The starting design was a 91-residue minibinder modelled against a DUF3630 family protein from Leptospira, with its first two helices and the loop between them lying across strands and loops of the target.

Target sequence: MLNKYMEVIISSKSDLVTFNLVAKLLLQNFEIEFISKTNGLDQSYYDFIFQKNKYTLHREHFIGISLLYEIENEDIVQLVKKIKNNILE

Starting binder sequence: GLSPEEKKRAEEVEELAKKVAKKVRKEPAFKTPEGAKEAHNLLRKALERMIADPSIPLTASAVVREMIKKVKNPEYKKALEKVLKEVEKEE

Predicted structure:
Amino acid sequence: MLNKYMEVIISSKSDLVTFNLVAKLLLQNFEIEFISKTNGLDQSYYDFIFQKNKYTLHREHFIGISLLYEIENEDIVQLVKKIKNNILE
Amino acid sequence: GLSPEEKKRAEEVEELAKKVAKKVRKEPAFKTPEGAKEAHNLLRKALERMIADPSIPLTASAVVREMIKKVKNPEYKKALEKVLKEVEKEE
């Protein structure tokens, strides 16, 4: 049995301006800090810990902006809804 | 620069690659941060190859086959082979 990772797509946009807005909304709505930030031309990976679990905010050209994680919880679901309501697709 | 025909092909390959990306990312192997990075890199290589070679058909199965040619990790290869079979059934 491999992993139980899940992906939720936040936006189909993949530009850095939109990505930075999503990252800012994460910081503003939860007491988190990014423990790892990787930015490239085509991809970005920002890792954070929330309620003792690791999440990765991912940006790449073909999918857009998504959140990758193993542990589902209701607070993350509501955060994603809030972020989607605050950005343009 | 690119001709109108080359620009059109690049756009068609781009849209096709986006559709394939969604199918590939459904596989558990590609949902980890490391797997997602690899899927992106393989798909980028497939897109570049298909734009450069007009003899490659504009199909989802062709995209996946190009990804399989470049993959080195057996786990990712097995996952892509599963995607290939699924895509071929839909075609």

Binder residues A17, K18 and A21 of helix 1 and H40, L43, R44 and L47 of helix 2 surrounded the target loop residue F62. Nearby, binder R25 formed salt bridges with target E7 and E60, while binder K31, T32 and P33 rested against target Y5. All structures and effects on binding described here were computed, not measured. Each mutant was built on and compared with the reference, the best design up to that point.

K31Q+L43M decreased predicted affinity relative to the starting design. In the binder loop, K31 had lain against target Y5, whereas glutamine only grazed Y5, M6 and L68. Methionine in helix 2 kept the contact with target F62, but binder A21 and P33 parted from target I63 and T56, respectively. Looser packing was a plausible cause, though neither mutation could be singled out.

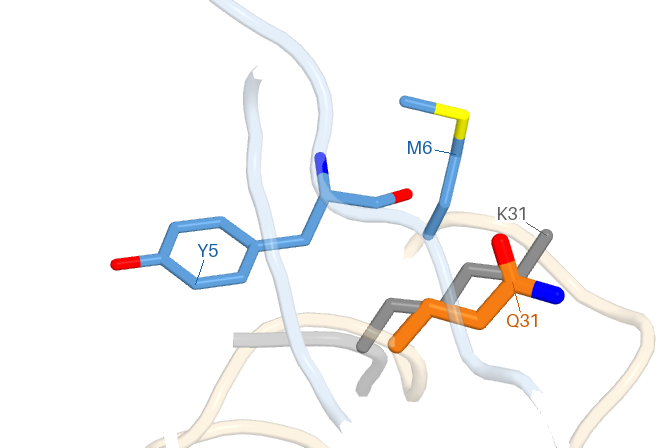
K31Q near target Y5 and M6, with the old side chain in gray, the new one in orange and target residues in blue. Only one of the repeated predictions is pictured each time, with dashes for its possible hydrogen bonds; only those that persist from model to model count as bonds in the text.

With A21I in helix 1, computed binding went down. Isoleucine contacted target F62 and I63 as alanine had, but binder R25, a turn away, lost its hydrogen bond to target H58 and its salt bridge with E60. The bulkier side chain may have nudged the arginine away from those partners.

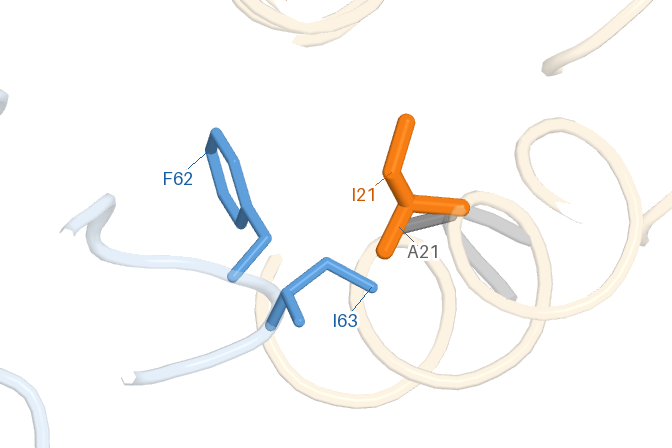
A21I beside target F62 and I63.

H40M in helix 2 caused a large decrease in predicted affinity. Histidine had fitted against target Q43, E60 and F62 and hydrogen-bonded to E60, a bond that methionine cannot donate. The mutant could not be placed reliably on the target, so the role of that bond remained conjecture.

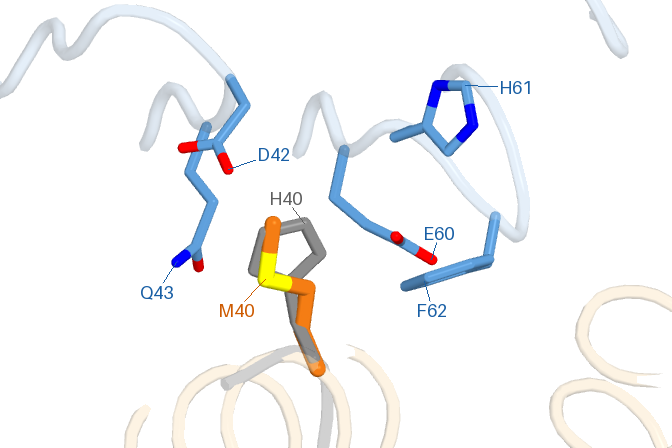
H40M among target D42, Q43, E60, H61 and F62.

R44L, further along helix 2, lowered computed binding. Leucine preserved the nonpolar contact with target F62 but gave up the salt bridge with D42, suggesting that the arginine's charge mattered at this acidic edge of the site.

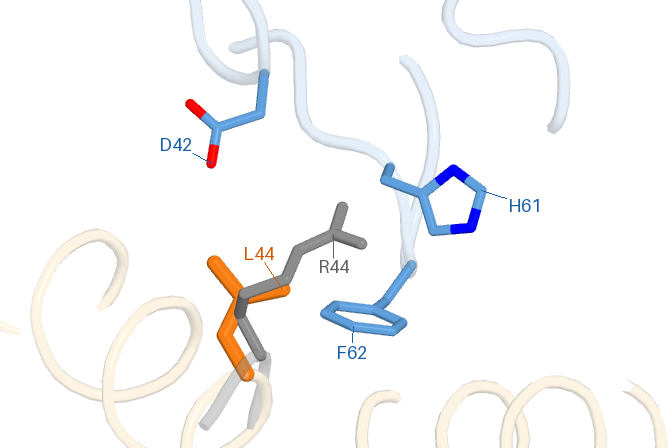
R44L with target D42, H61 and F62.

For A36Y in helix 2, predicted affinity decreased. Alanine had only skirted target Q43, Y45, H58 and L68, while tyrosine pressed against Y5 and L68. The binder loop gained backbone hydrogen bonds with target K4 and Y5, but its K31 and T32 no longer packed against Y5, and binder R25 lost its salt bridge with target E60. Accommodating the ring apparently cost more than the new contacts returned.

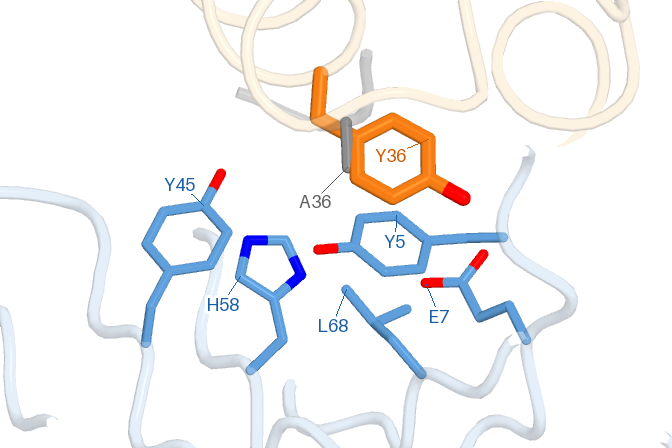
A36Y among target Y5, E7, Y45, H58 and L68.

A17Y in helix 1 sent computed binding sharply down. Alanine had sat directly against target F62, and no dependable binding arrangement emerged with tyrosine. A large ring probably crowded the space that F62 occupied.

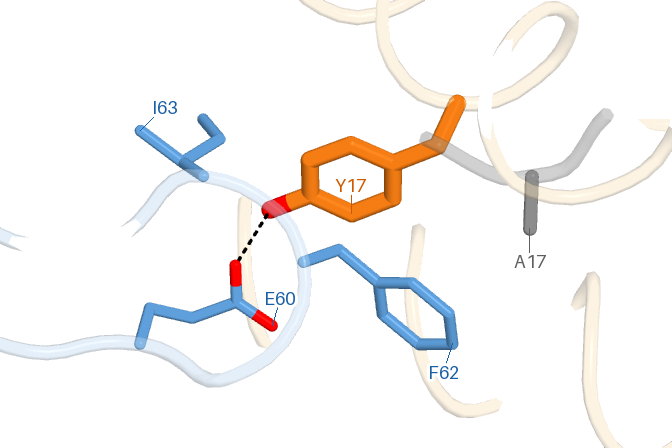
A17Y near target E60, F62 and I63.

K22R left predicted affinity essentially unchanged and was not retained. At this helix 1 position, lysine and arginine alike only brushed target I63, consistent with a peripheral site where exchanging one positive side chain for another made little difference.

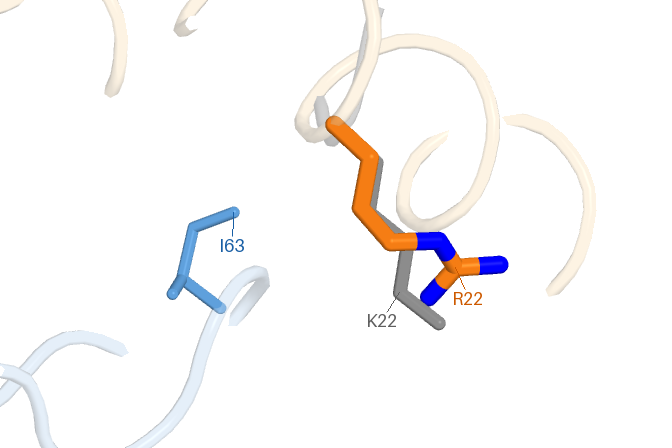
K22R and target I63.

When A17L+R25Q was introduced into helix 1, computed binding went down. Glutamine stayed against target I63 but lacked the arginine's salt bridges with E7 and E60 and its hydrogen bond to H58. L17 still contacted target F62, although binder L47 no longer did. Both the loss of charge beside the glutamates and added bulk near F62 may have contributed.

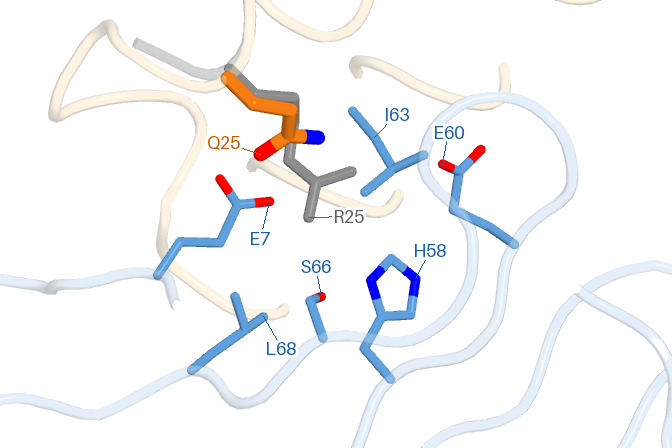
R25Q with target E7, H58, E60, I63, S66 and L68.

A21V decreased predicted affinity. Valine maintained the contacts with target F62 and I63, but binder R25 lost its hydrogen bond to target H58, as it had with isoleucine. Both substitutes branch close to the backbone and suit a helix less well than alanine, so the extra hydrophobic surface may have come at the price of a poorer fit.

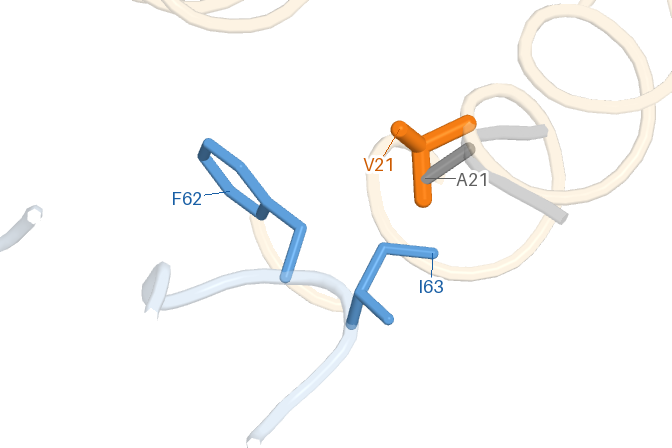
A21V beside target F62 and I63.

With K18L in helix 1, computed binding fell. Leucine lay against target F62 as lysine had, while binder A21 lost contact with target I63. This hinted at a small shift in packing, but the contacts offered no fuller explanation.

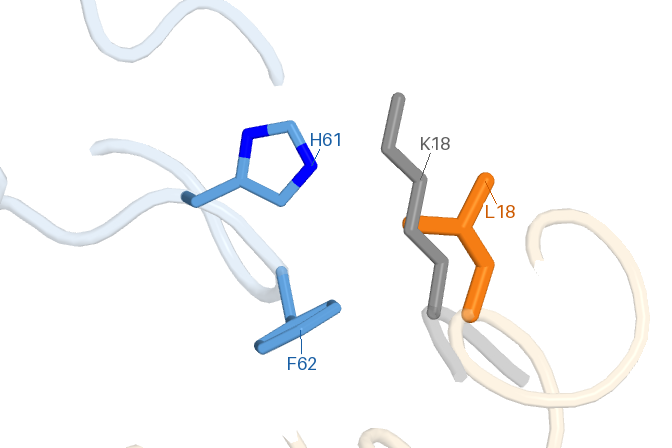
K18L next to target H61 and F62.

A17S+L43R greatly decreased predicted affinity. The original residues had met target F62 from helices 1 and 2, and the mutant yielded no trustworthy model of the complex. A hydroxyl and a charged group probably suited the nonpolar surroundings of the ring poorly, although their separate effects were unknown.

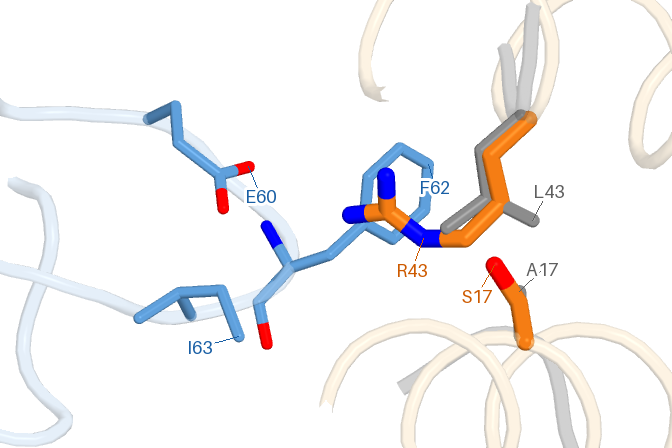
A17S+L43R laid onto the reference pose, with target E60, F62 and I63.

After L47V in helix 2, computed binding stayed about level, and the mutation was not kept. The shorter valine still reached target F62. Binder H40 gained contact with target D42 while binder E14 lost its packing against target H61, small changes that may have offset each other.

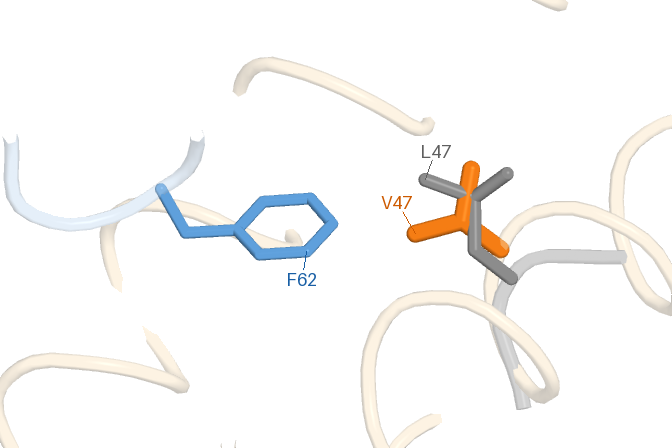
L47V and target F62.

T32S in the binder loop made no appreciable difference to predicted affinity and was also set aside. Serine kept the contact with target Y5 but not that with N3, and binder K31 gained one with target E7. The threonine methyl group thus seemed dispensable.

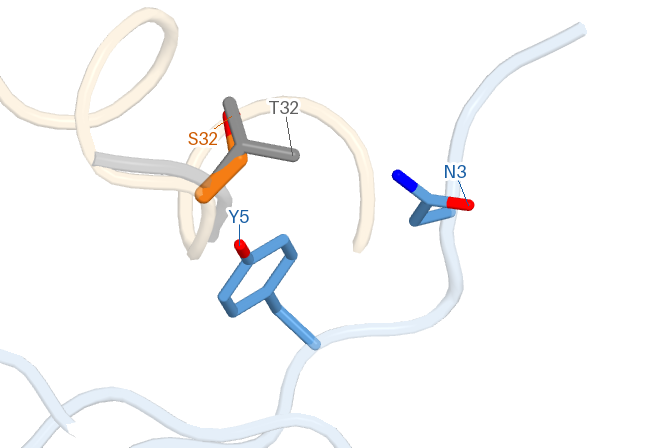
T32S near target N3 and Y5.

For A21S+A36D, computed binding went down. Aspartate formed hydrogen bonds with target Q43, Y45 and H58, which alanine had scarcely reached, while serine retained target F62 but lost I63. Binder R25 gave up its bond to H58, and the binder loop region traded some packing against target Y5 for backbone hydrogen bonds. The new bonds may not have repaid the lost contacts or the cost of placing a negative charge near target E60, but neither mutation was tested alone.

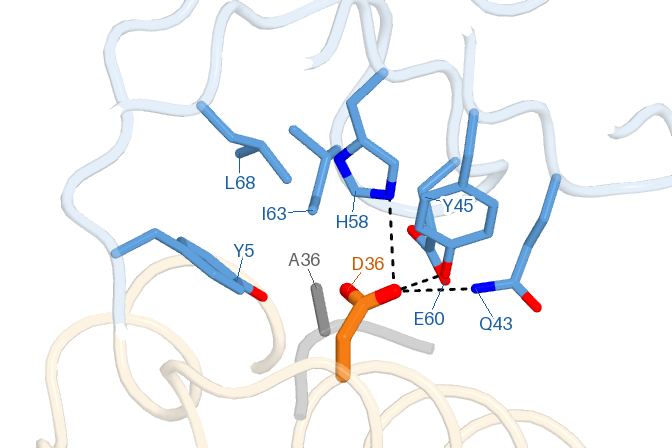
A36D among target residues including Q43, Y45, H58 and E60.

K18N lowered predicted affinity. Lysine had rested on target F62, whereas the short, polar asparagine hardly reached it. Since leucine had also fared worse despite touching the ring, lysine's length, flexibility or charge probably mattered beyond simple contact.

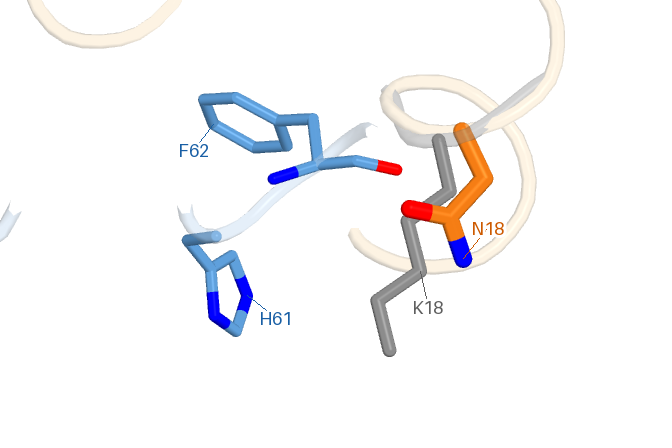
K18N next to target H61 and F62.

With K31W in the binder loop, computed binding dropped steeply. Lysine had lain against target Y5, and the mutant's position on the target was too uncertain to interpret. The rigid indole may have been too large for this edge of the interface.

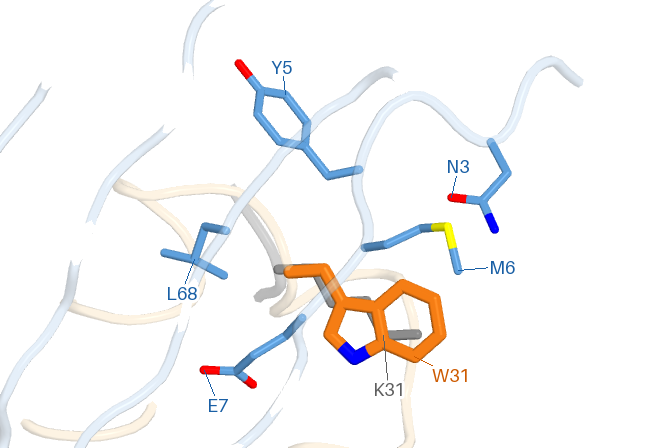
K31W with target N3, Y5, M6, E7 and L68.

A39R in helix 2 increased predicted affinity. Alanine had made no lasting contact with the target, but arginine extended to form salt bridges with E7 and E60. Binder R25 relinquished target H58 and E60, kept E7 and gained contact with I9. Elsewhere, binder H40 met target D42, and binder P33 left target T56. Supplying the acidic patch with positive charge from both helices apparently outweighed the losses, and this mutant replaced the starting design as the reference.

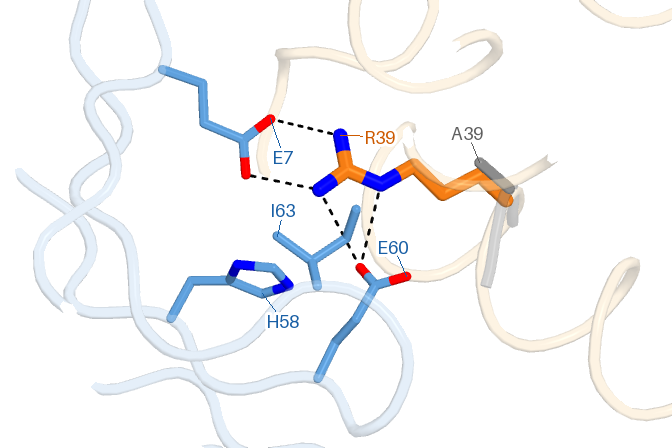
A39R with target E7, H58, E60 and I63.

When K37R+H40G was added to helix 2 of the A39R reference, computed binding went up. R37 kept the lysine's packing against target Y45 and added backbone-mediated hydrogen bonds with Q43 and Y45. In the reference, H40 had contacted target D42, Q43 and F62 and hydrogen-bonded to D42. Glycine exchanged these interactions for a backbone hydrogen bond to target E60, and binder T32 gained contact with target N3. Removing the side chain may have let the helix settle closer, which methionine would not have allowed. However, H40M had been tested without R39, and neither new mutation was examined alone. Both were carried forward.

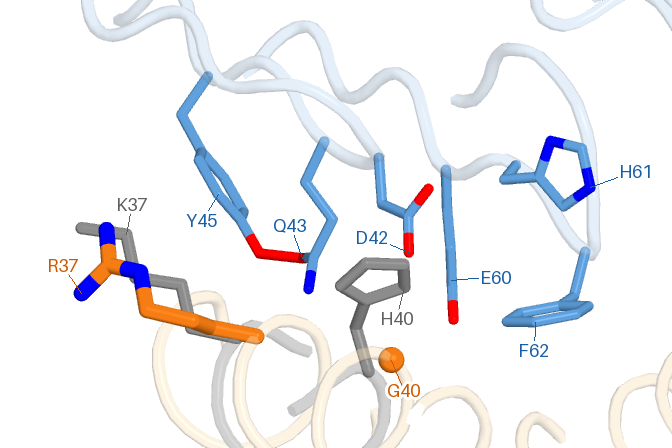
K37R+H40G among target D42, Q43, Y45, E60, H61 and F62.

The best design overall was K37R+A39R+H40G, which had a confidently modelled interface and a much higher predicted affinity than the starting design.

Final binder sequence: GLSPEEKKRAEEVEELAKKVAKKVRKEPAFKTPEGARERGNLLRKALERMIADPSIPLTASAVVREMIKKVKNPEYKKALEKVLKEVEKEE

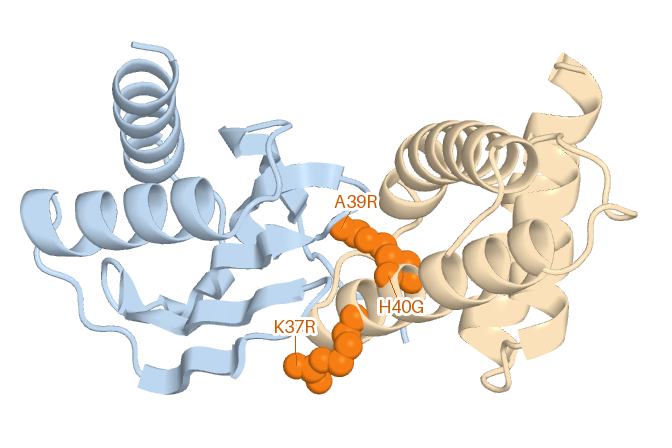
The whole final complex, with the target in pale blue, the binder in pale orange and side chains that differ from the start as orange spheres.

Taken together, the predictions favored a binder that enclosed target F62 without crowding it and met the neighboring acidic residues with positive charge. Around F62, this meant small alanines at binder positions 17 and 21, a long lysine at 18 and nonpolar side chains at 43 and 47, with valine tolerated at 47. Arginines at 25 and 39 served the target's E7 and E60 patch, and another at 44 paired with D42. With R39 present, arginine at 37 together with glycine at 40 was preferred opposite target Q43, Y45 and E60. At target Y5, the favored loop kept lysine at 31 and either threonine or serine at 32. The predictions argued against bulkier residues at 17 and 21, large aromatic rings at 31 and 36, and methionine at 40 in the starting design. They also disfavored mutants that removed the charge at 18, 25 or 44, and the paired mutations that put polar groups at 17 and 43 or at 21 and 36, even when new hydrogen bonds formed.